The target was a DUF2249 domain-containing protein from the Rhizobium/Agrobacterium group, and the sequence used may represent a single domain of it. Its binding site was a largely helical surface that mixed histidines with nonpolar side chains and carried several charged residues.

Target sequence: MTVVDDHILKLDVREIPRVERHPRIFGMLNSLLPDYQLILTVDHDPVPLYYHLEMHYDGVFGWEYLSRGPEIWEVRIRRKKHEGCNCNCGGGH

Starting minibinder, 84 residues: SLVRRLARRVIRAAQEAFHTALRAQVDELGDPEAIELWRQLVRLFHRLKRTRSDREALRLIRRLRILIRRYRRVVARLIREMAQ

The two are predicted to dock like this:
């Protein structure tokens, strides 16, 4: 009896001071388990984050725009499963 | 082997430049020149990873080095503007 849930974390940084946004975003991304996702809401195109993930975490995250502004931008960032990981992750959090 | 070492070095330089910009939060400014340079850097990075030609890899490495220098100058400018 195994329930497979796509856990969805949400973060709206529009009300967060600029200097705190990236620590919050990367803190949540680093905590994502495989198949979990972060839905990020921002007030500008977050494409620089996409480029950073591609440069530093190539192949780790999926990226999908849910809203393309101009005032409200939303992206779904999903931690991919099975990127060569033989995960027996009972206690690896 | 030499080409692989040069490629790894320039990739690390691009990664450090991106990290510097993110740490300084300059991406929050939405500067069009910075965004275009980010796009170009990533595009060349992916071409460098895919290529099996040493000559193309060396050309891409040279182009990446030029773009990284330009990107660092733009980031430095943006950091100064944020401090004002």
């Amino acid at each position: 009896m195994t329930v497979v849930d796509d856990h969805i974390l949400k973060l709206d940084v529009r009300e967060i001071p600029r200097v705190e946004r990236h620590p919050r975003i990367f803190g949540m991304l680093n905590s994502l388990l495989p198949d979990y996702q972060l839905i990020l809401t921002v007030d500008h195109d977050p494409v620089p984050l996409y480029y950073h993930l591609e440069m530093h975490y190539d192949g780790v995250f999926g990226w999908e725009y849910l809203s393309r502004g101009p005032e409200i931008w939303e992206v779904r960032i999903r931690r991919k499963k099975h990127e060569g990981c033989n995960c027996n992750c009972g206690g690896g959090h | 082997s030499l080409v692989r070492r040069l490629a790894r070095r320039v990739i690390r330089a691009a990664q450090e430049a991106f990290h510097t910009a993110l740490r300084a939060q300059v991406d929050e400014l939405g500067d069009p020149e910075a965004i275009e340079l980010w796009r170009q850097l990533v595009r060349l990075f992916h071409r460098l990873k895919r290529t099996r030609s040493d000559r193309e890899a060396l050309r891409l490495i040279r182009r990446l080095r030029i773009l990284i220098r330009r990107y660092r100058r733009v980031v430095a400018r943006l950091i100064r503007e944020m401090a004002q």

The binder approached with two helices and their connecting loop. The helices lay against target Pro48, Tyr51, Met55 and His56, while the loop reached target Arg21, His22 and His44. All structures and effects on binding described here were computational predictions, and none was measured in the laboratory. Each design was made from, and compared with, the best one so far, termed the current lead.

## Design 1: Q25G and D27Y

With Q25G and D27Y in the binder's loop, predicted affinity was much higher than at the start. Gln25 had touched target Arg18, Val19 and His22, whereas glycine made no lasting contact. Asp27 had hydrogen bonded to target His22 and rested on Pro48; tyrosine lay against both, and also packed against and hydrogen bonded to target His52. The ring may have filled this surface better while glycine eased the turn, but their effects were not separated. This design became the current lead.

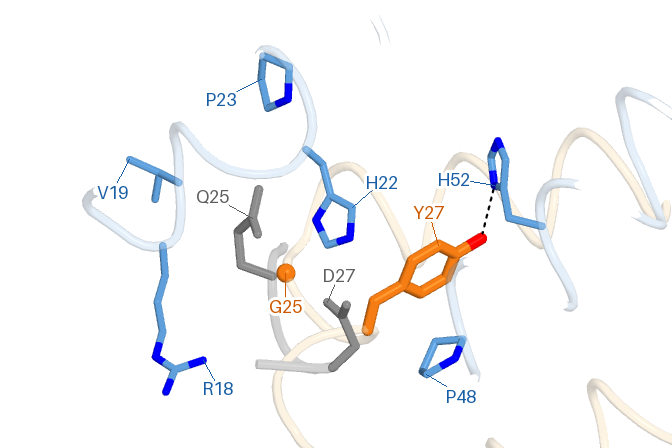
D27Y and Q25G, with old side chains in gray, new ones in orange, and target residues including Arg18, His22, Pro48 and His52 in blue. Here and below, any dashes link polar atoms that lie close in one sampled model; the text follows the consensus of the predictions, so the two can differ.

## Design 2: F18A and L41M

F18A and L41M greatly reduced predicted binding. Phe18, on the binder's first helix, had nestled among target Tyr51, His52, Met55 and His56, while Leu41, on its second, only grazed Met55. The variant could not be placed reliably on the target. Losing the well-packed ring seemed the likelier cause.

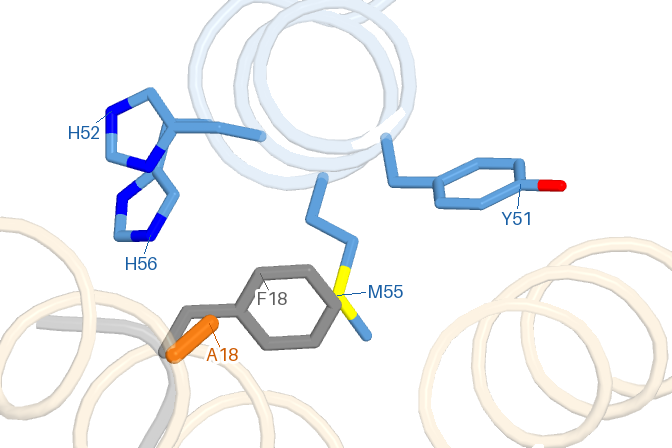
F18A beside target Tyr51, His52, Met55 and His56.

## Design 3: Y27W and E28A

The loop edits Y27W and E28A were predicted to destabilize the complex severely. In the current lead, binder Tyr27 hydrogen bonded to target His52, and binder Glu28 to target His22 and His44. Tryptophan lacks the hydroxyl and alanine the carboxylate, so these bonds were plausibly lost, although no dependable arrangement emerged to confirm it.

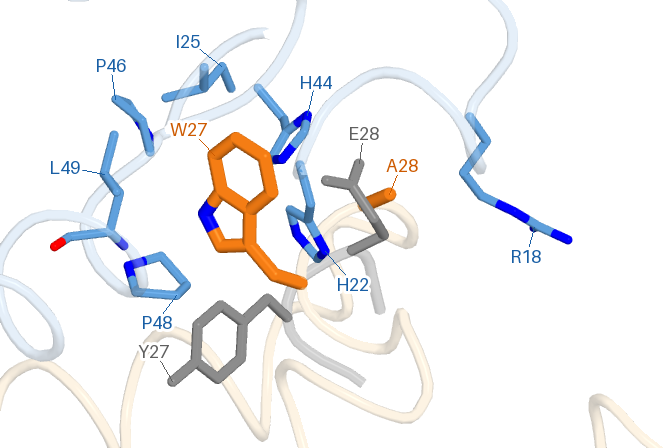
Y27W and E28A with target residues including His22, His44 and Pro48.

## Design 4: L22P and F45Y

After L22P and F45Y, predicted affinity was much lower. Binder Leu22 had touched target His22 and Phe26, but proline kept only Phe26. Binder Phe45 had spanned target Met55 and Asp58, but tyrosine kept only Met55. Proline, which cannot donate a backbone hydrogen bond, may also have strained the first helix.

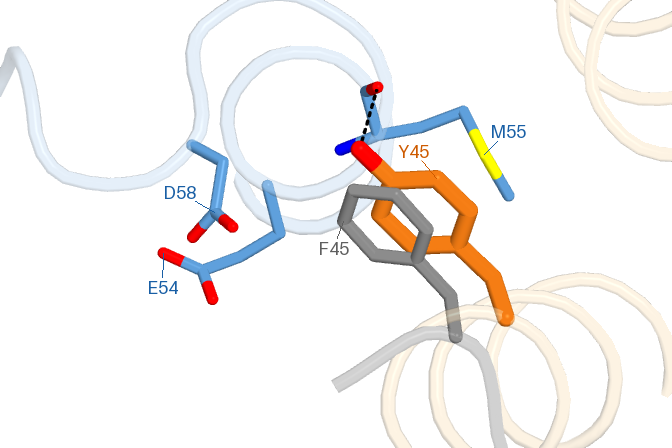
F45Y near target Glu54, Met55 and Asp58.

## Design 5: F18V and L41T

Combining F18V with L41T sharply reduced predicted binding. No credible binding mode remained. Valine is nonpolar but was probably too short to reach across target Tyr51, His52, Met55 and His56 as binder Phe18 had. Both new residues are also beta-branched, which helices tend to disfavor.

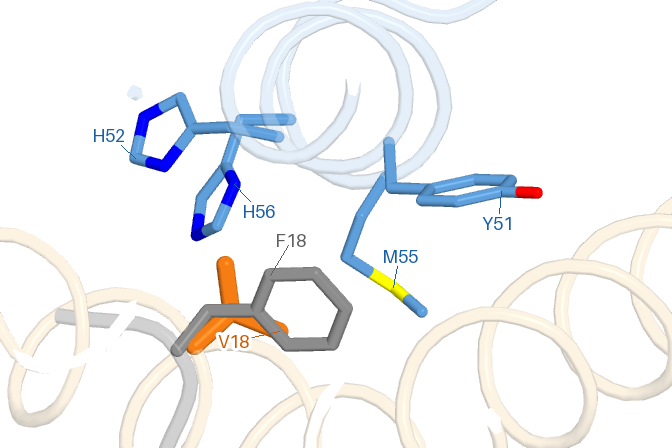
F18V laid onto the current lead's pose, with target Tyr51, His52, Met55 and His56.

## Design 6: Q15M and L22R

Q15M and L22R, both on the first helix, gave far lower predicted affinity. The binder's position became uncertain. Its Gln15 had hydrogen bonded to the backbone of target Met55, which a methionine side chain cannot reproduce. Arginine, meanwhile, brought a charge where leucine had met target His22 and Phe26. Either could have contributed.

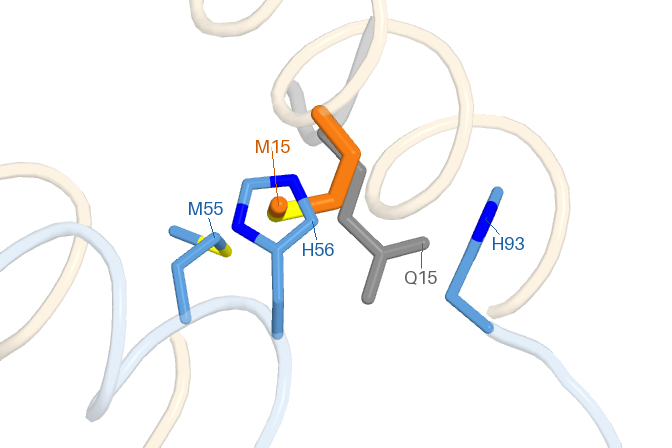
Q15M overlaid on the current lead's pose, with target Met55, His56 and His93.

## Design 7: V42L and F45W

V42L and F45W were predicted to destabilize the complex strongly. On the binder's second helix, Val42 had fitted against target Tyr51, Glu54 and Met55, with Phe45 also touching Met55. Enlarging both may have crowded that methionine, but the new contacts could not be established.

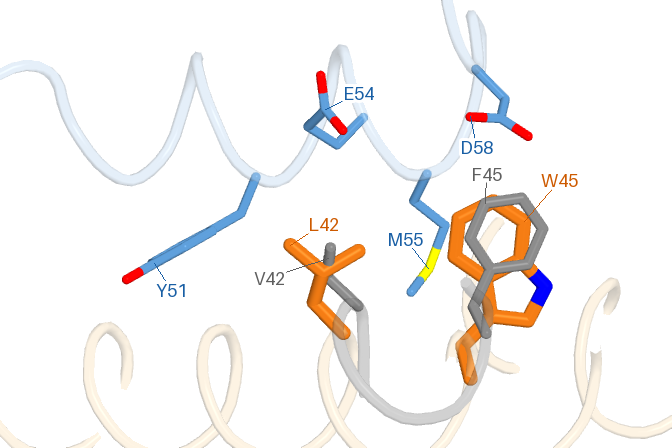
V42L and F45W with target Tyr51, Glu54, Met55 and Asp58.

## Design 8: E28Y and W38L

With E28Y and W38L, predicted binding was greatly reduced. Binder Tyr28 lay against target Arg21 and Ile25 and made a backbone hydrogen bond to His44, but gave up glutamate's hold on His22. Binder Leu38 still touched target Pro48 and Tyr51, as tryptophan had. Elsewhere, binder Phe18 lost target Tyr51 and Met55, and binder Gln15 lost its backbone bond to target His56, suggesting a wider loosening.

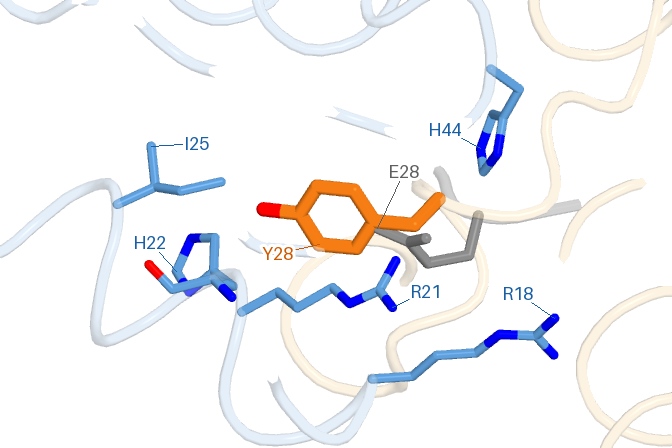
E28Y among target Arg18, Arg21, His22, Ile25 and His44.

## Design 9: H19E and E28P

H19E together with E28P left predicted affinity much lower. Binder His19 had leaned on target His56, and binder Glu28 had bonded to target His22 and His44. Proline removed the carboxylate and may have distorted the loop, though without a trustworthy structure the part played by Glu19 remained open.

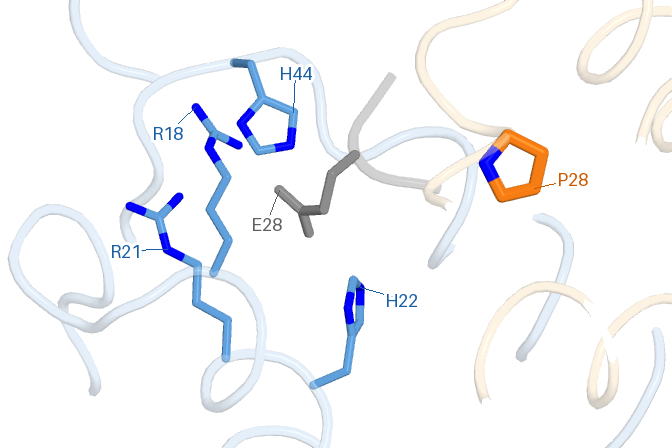
E28P laid onto the current lead's pose, with target Arg18, Arg21, His22 and His44.

## Design 10: Q15I and H19Y

For Q15I and H19Y, the prediction was a heavily destabilized complex with no well-defined geometry. Both original binder residues had contacted target His56. Isoleucine, like methionine earlier, could not supply glutamine's hydrogen bond to the target Met55 backbone, and tyrosine may have been too bulky beside it.

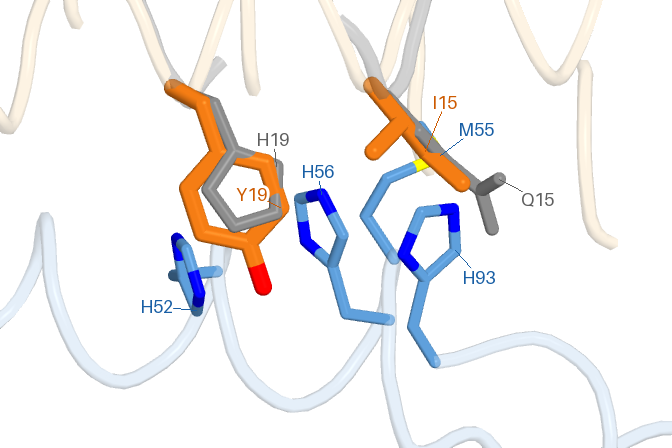
Q15I and H19Y overlaid on the current lead's pose, with target residues including His52, Met55 and His56.

## Design 11: F18L and K49Y

F18L and K49Y reduced predicted binding by a wide margin, and the binder found no reliable placement. Leucine lacks the flat face that Phe18 had offered the target around Tyr51 and His52. Tyrosine could not keep the salt bridge from binder Lys49 to target Asp58. Both losses may have mattered.

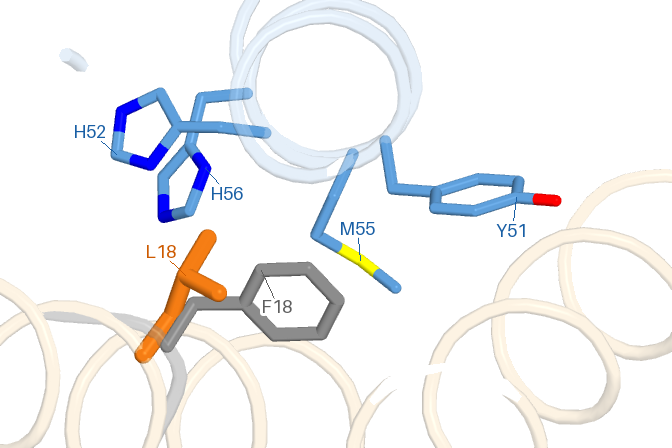
F18L superimposed on the current lead's pose, with target Tyr51, His52, Met55 and His56.

## Design 12: L22E and R39E

Introducing L22E and R39E made predicted affinity far lower. The contacts did not explain this. Binder Glu22 retained target His22 and Phe26, adding contact with His52 and a backbone hydrogen bond to His22, while binder Glu39 still touched target Tyr51. The cost of partly burying charged carboxylates was one possibility.

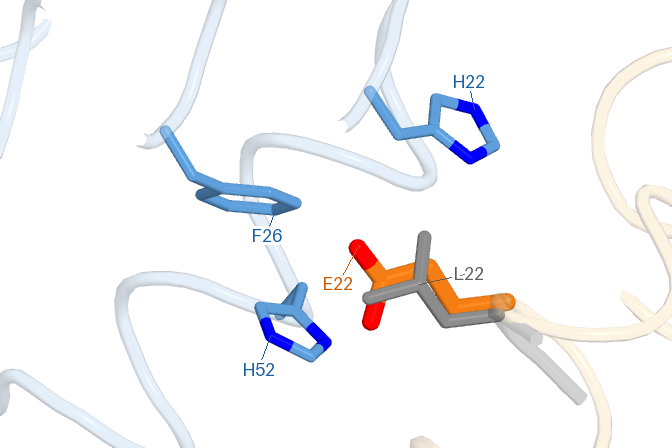
L22E beside target His22, Phe26 and His52.

## Design 13: E28Q and L41K

E28Q and L41K were predicted to destabilize the complex greatly, leaving its arrangement unresolved. Glutamine preserves the shape of binder Glu28 but not its charge, which may have suited the target around Arg21, His22 and His44. Alternatively, lysine may have disturbed the binder's own packing, since Leu41 had scarcely reached the target.

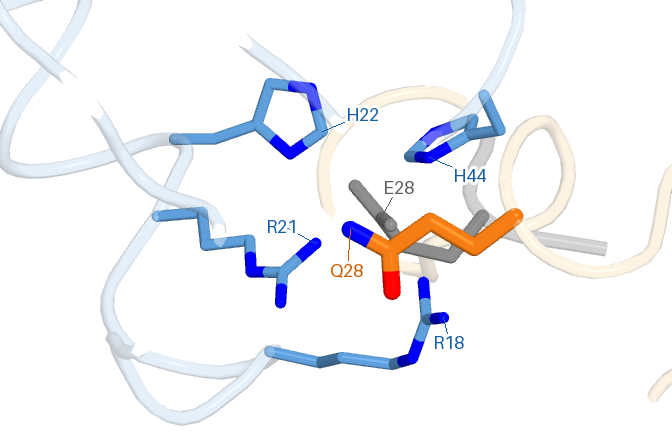
E28Q laid onto the current lead's pose, with target Arg18, Arg21, His22 and His44.

## Design 14: L22S and F45V

Under L22S and F45V, predicted binding was much reduced. Binder Ser22 hydrogen bonded to target His22 but surrendered leucine's packing against His22 and Phe26. Binder Val45 kept target Met55 and lost Asp58. Binder Glu28 also stopped packing against target His22, and binder His46 lost its bond to target Glu54. The new polar contact apparently did not repay these losses.

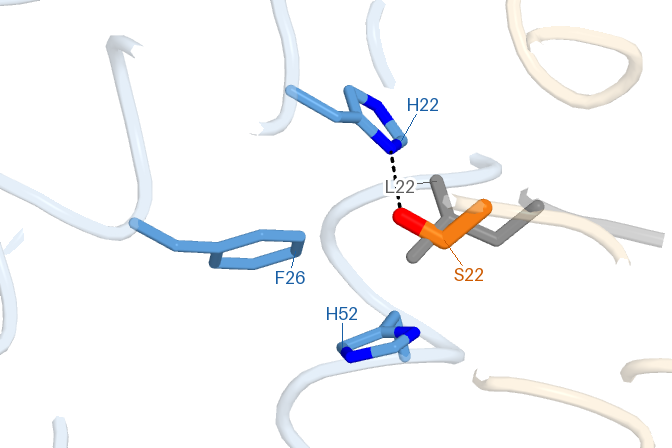
L22S with target His22, Phe26 and His52.

## Design 15: Y27N and E28T

Y27N with E28T produced much lower predicted affinity. No convincing complex was obtained. The shorter loop side chains probably could neither cover target His22, Pro48 and His52 as tyrosine had, nor bridge target His22 and His44 as glutamate had.

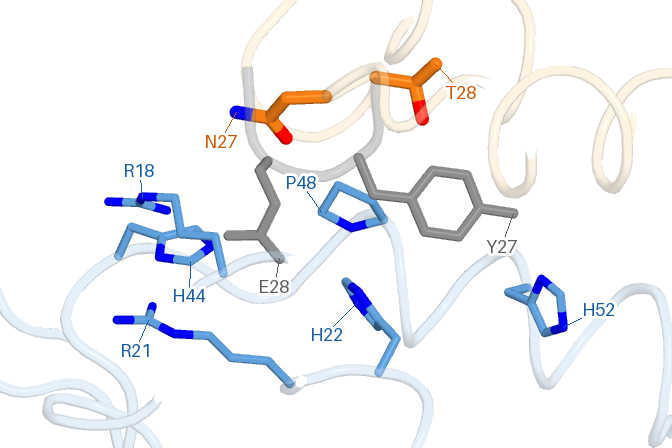
Y27N and E28T overlaid on the current lead's pose, with target residues including His22, His44, Pro48 and His52.

## Design 16: F18Y and Y27E

F18Y and Y27E greatly reduced predicted binding, and the binder shifted on the target. Its Tyr18 met target Pro48 and His52, leaving Tyr51, Met55 and His56, while its Glu27 contacted target His22 and Pro48 but not His52. Binder Gln15 lost its hydrogen bonds. New contacts, including binder Ile11 with target Met55 and binder Ala14 with target Tyr51, evidently did not compensate.

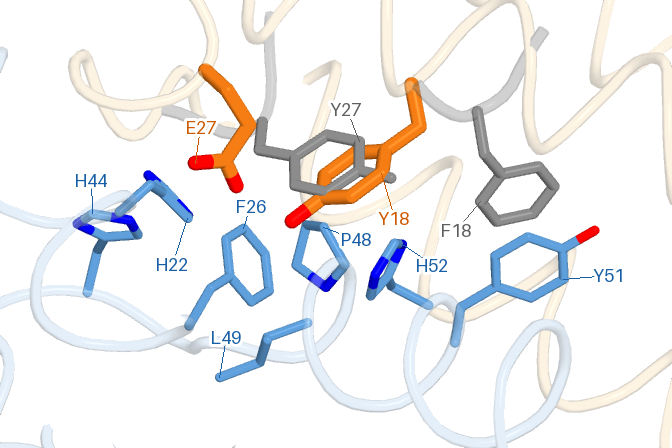
F18Y and Y27E with target residues including His22, Pro48, Tyr51 and His52.

## Design 17: H19N and W38M

H19N and W38M improved predicted binding. Binder Asn19 hydrogen bonded to target His56, where histidine had only rested, and binder Met38 preserved tryptophan's contacts with target Pro48 and Tyr51. Binder Leu22 and Ile35 gained target His52 and Pro48, respectively, although binder Phe18 lost target His56. The new bond, a closer fit from flexible methionine, or both may have been responsible. This design became the current lead.

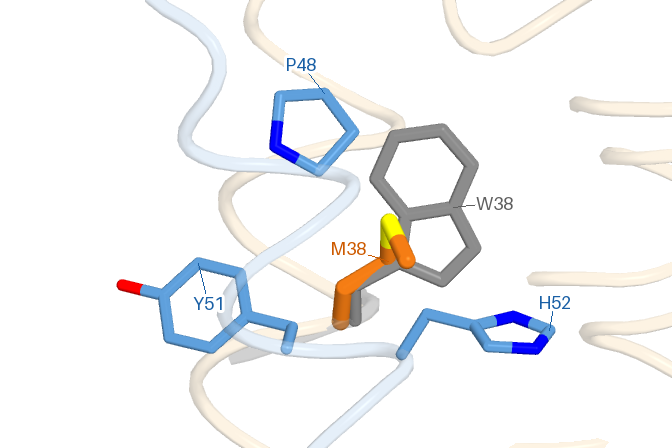
W38M beside target Pro48, Tyr51 and His52.

## Design 18: L22I and F45V

With L22I and F45V, predicted binding was essentially unchanged, and the current lead was retained. Binder Ile22 matched leucine's contacts with target His22, Phe26 and His52. Binder Val45 lost target Asp58, but neighboring His46 picked it up and moved its hydrogen bond to the backbone of target Glu54. Because design 14 also carried F45V, serine seemed the likelier liability there, although the backgrounds differed.

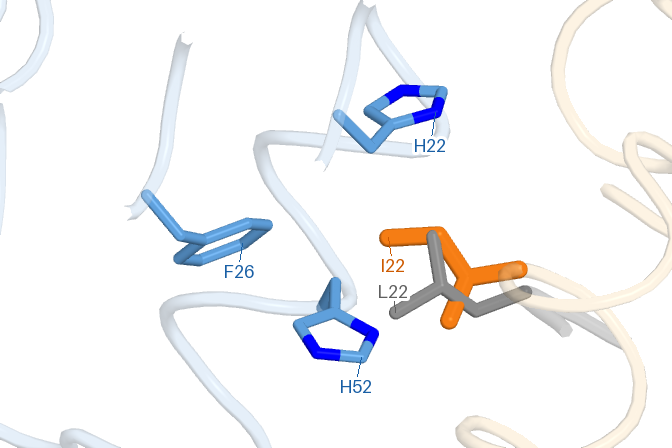
L22I near target His22, Phe26 and His52.

## Design 19: E28Y and M38F

E28Y and M38F were predicted to destabilize the complex severely, and no reliable orientation was found. In the current lead, binder Glu28 formed a salt bridge with target Arg21, which tyrosine could not maintain. Rigid phenylalanine may also have fitted target Pro48 and Tyr51 differently from methionine, though bulk alone was an unlikely cause, since tryptophan had been accommodated.

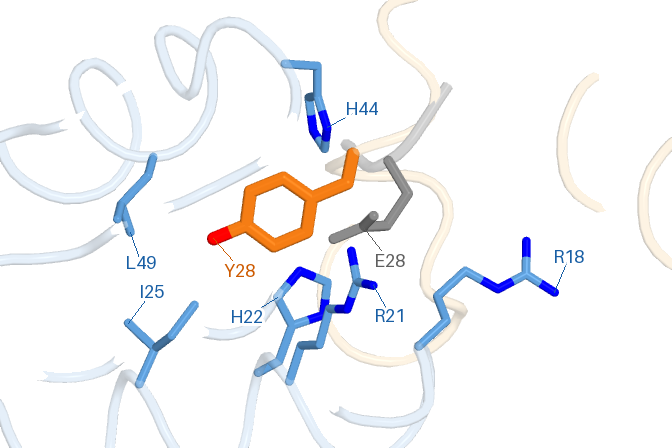
E28Y with target residues including Arg21, His22, Ile25 and His44.

## The resulting interface

Design 17 was the best overall. It carried Q25G, D27Y, H19N and W38M, with a confidently modelled interface and much higher predicted affinity than the start.

Final sequence: SLVRRLARRVIRAAQEAFNTALRAGVYELGDPEAIELMRQLVRLFHRLKRTRSDREALRLIRRLRILIRRYRRVVARLIREMAQ

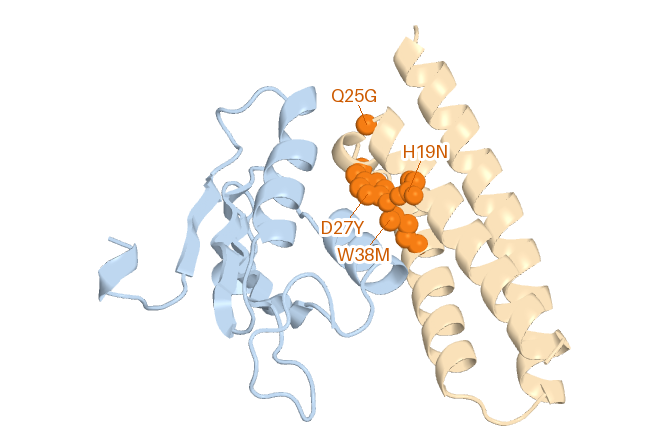
The whole final complex, with the target in pale blue, the binder in pale orange and side chains that differ from the start as orange spheres.

Because edits came in pairs, the preferences at single positions remained inferences. On the binder's first helix, the predictions favored Gln15 for bonding to the backbone of target Met55, and Phe18 as a ring against target Tyr51, His52 and Met55. They also favored a small hydrogen-bonding residue, asparagine, at position 19 beside target His56, and leucine or isoleucine at position 22 against target His22 and Phe26. In the loop, they favored glycine at 25, tyrosine at 27 across target His22, Pro48 and His52, and glutamate at 28 near target Arg21.

On the binder's second helix, the favored surface was nonpolar, with Ile35, Met38 and Val42 covering target Val47, Pro48, Tyr51 and Met55, and phenylalanine or valine at 45. Binder His46 added a hydrogen bond to target Glu54. The predictions argued against replacing binder Gln15, Phe18, Tyr27 or Glu28, against proline or a polar or charged residue at 22, and against enlarging positions 42 and 45 together.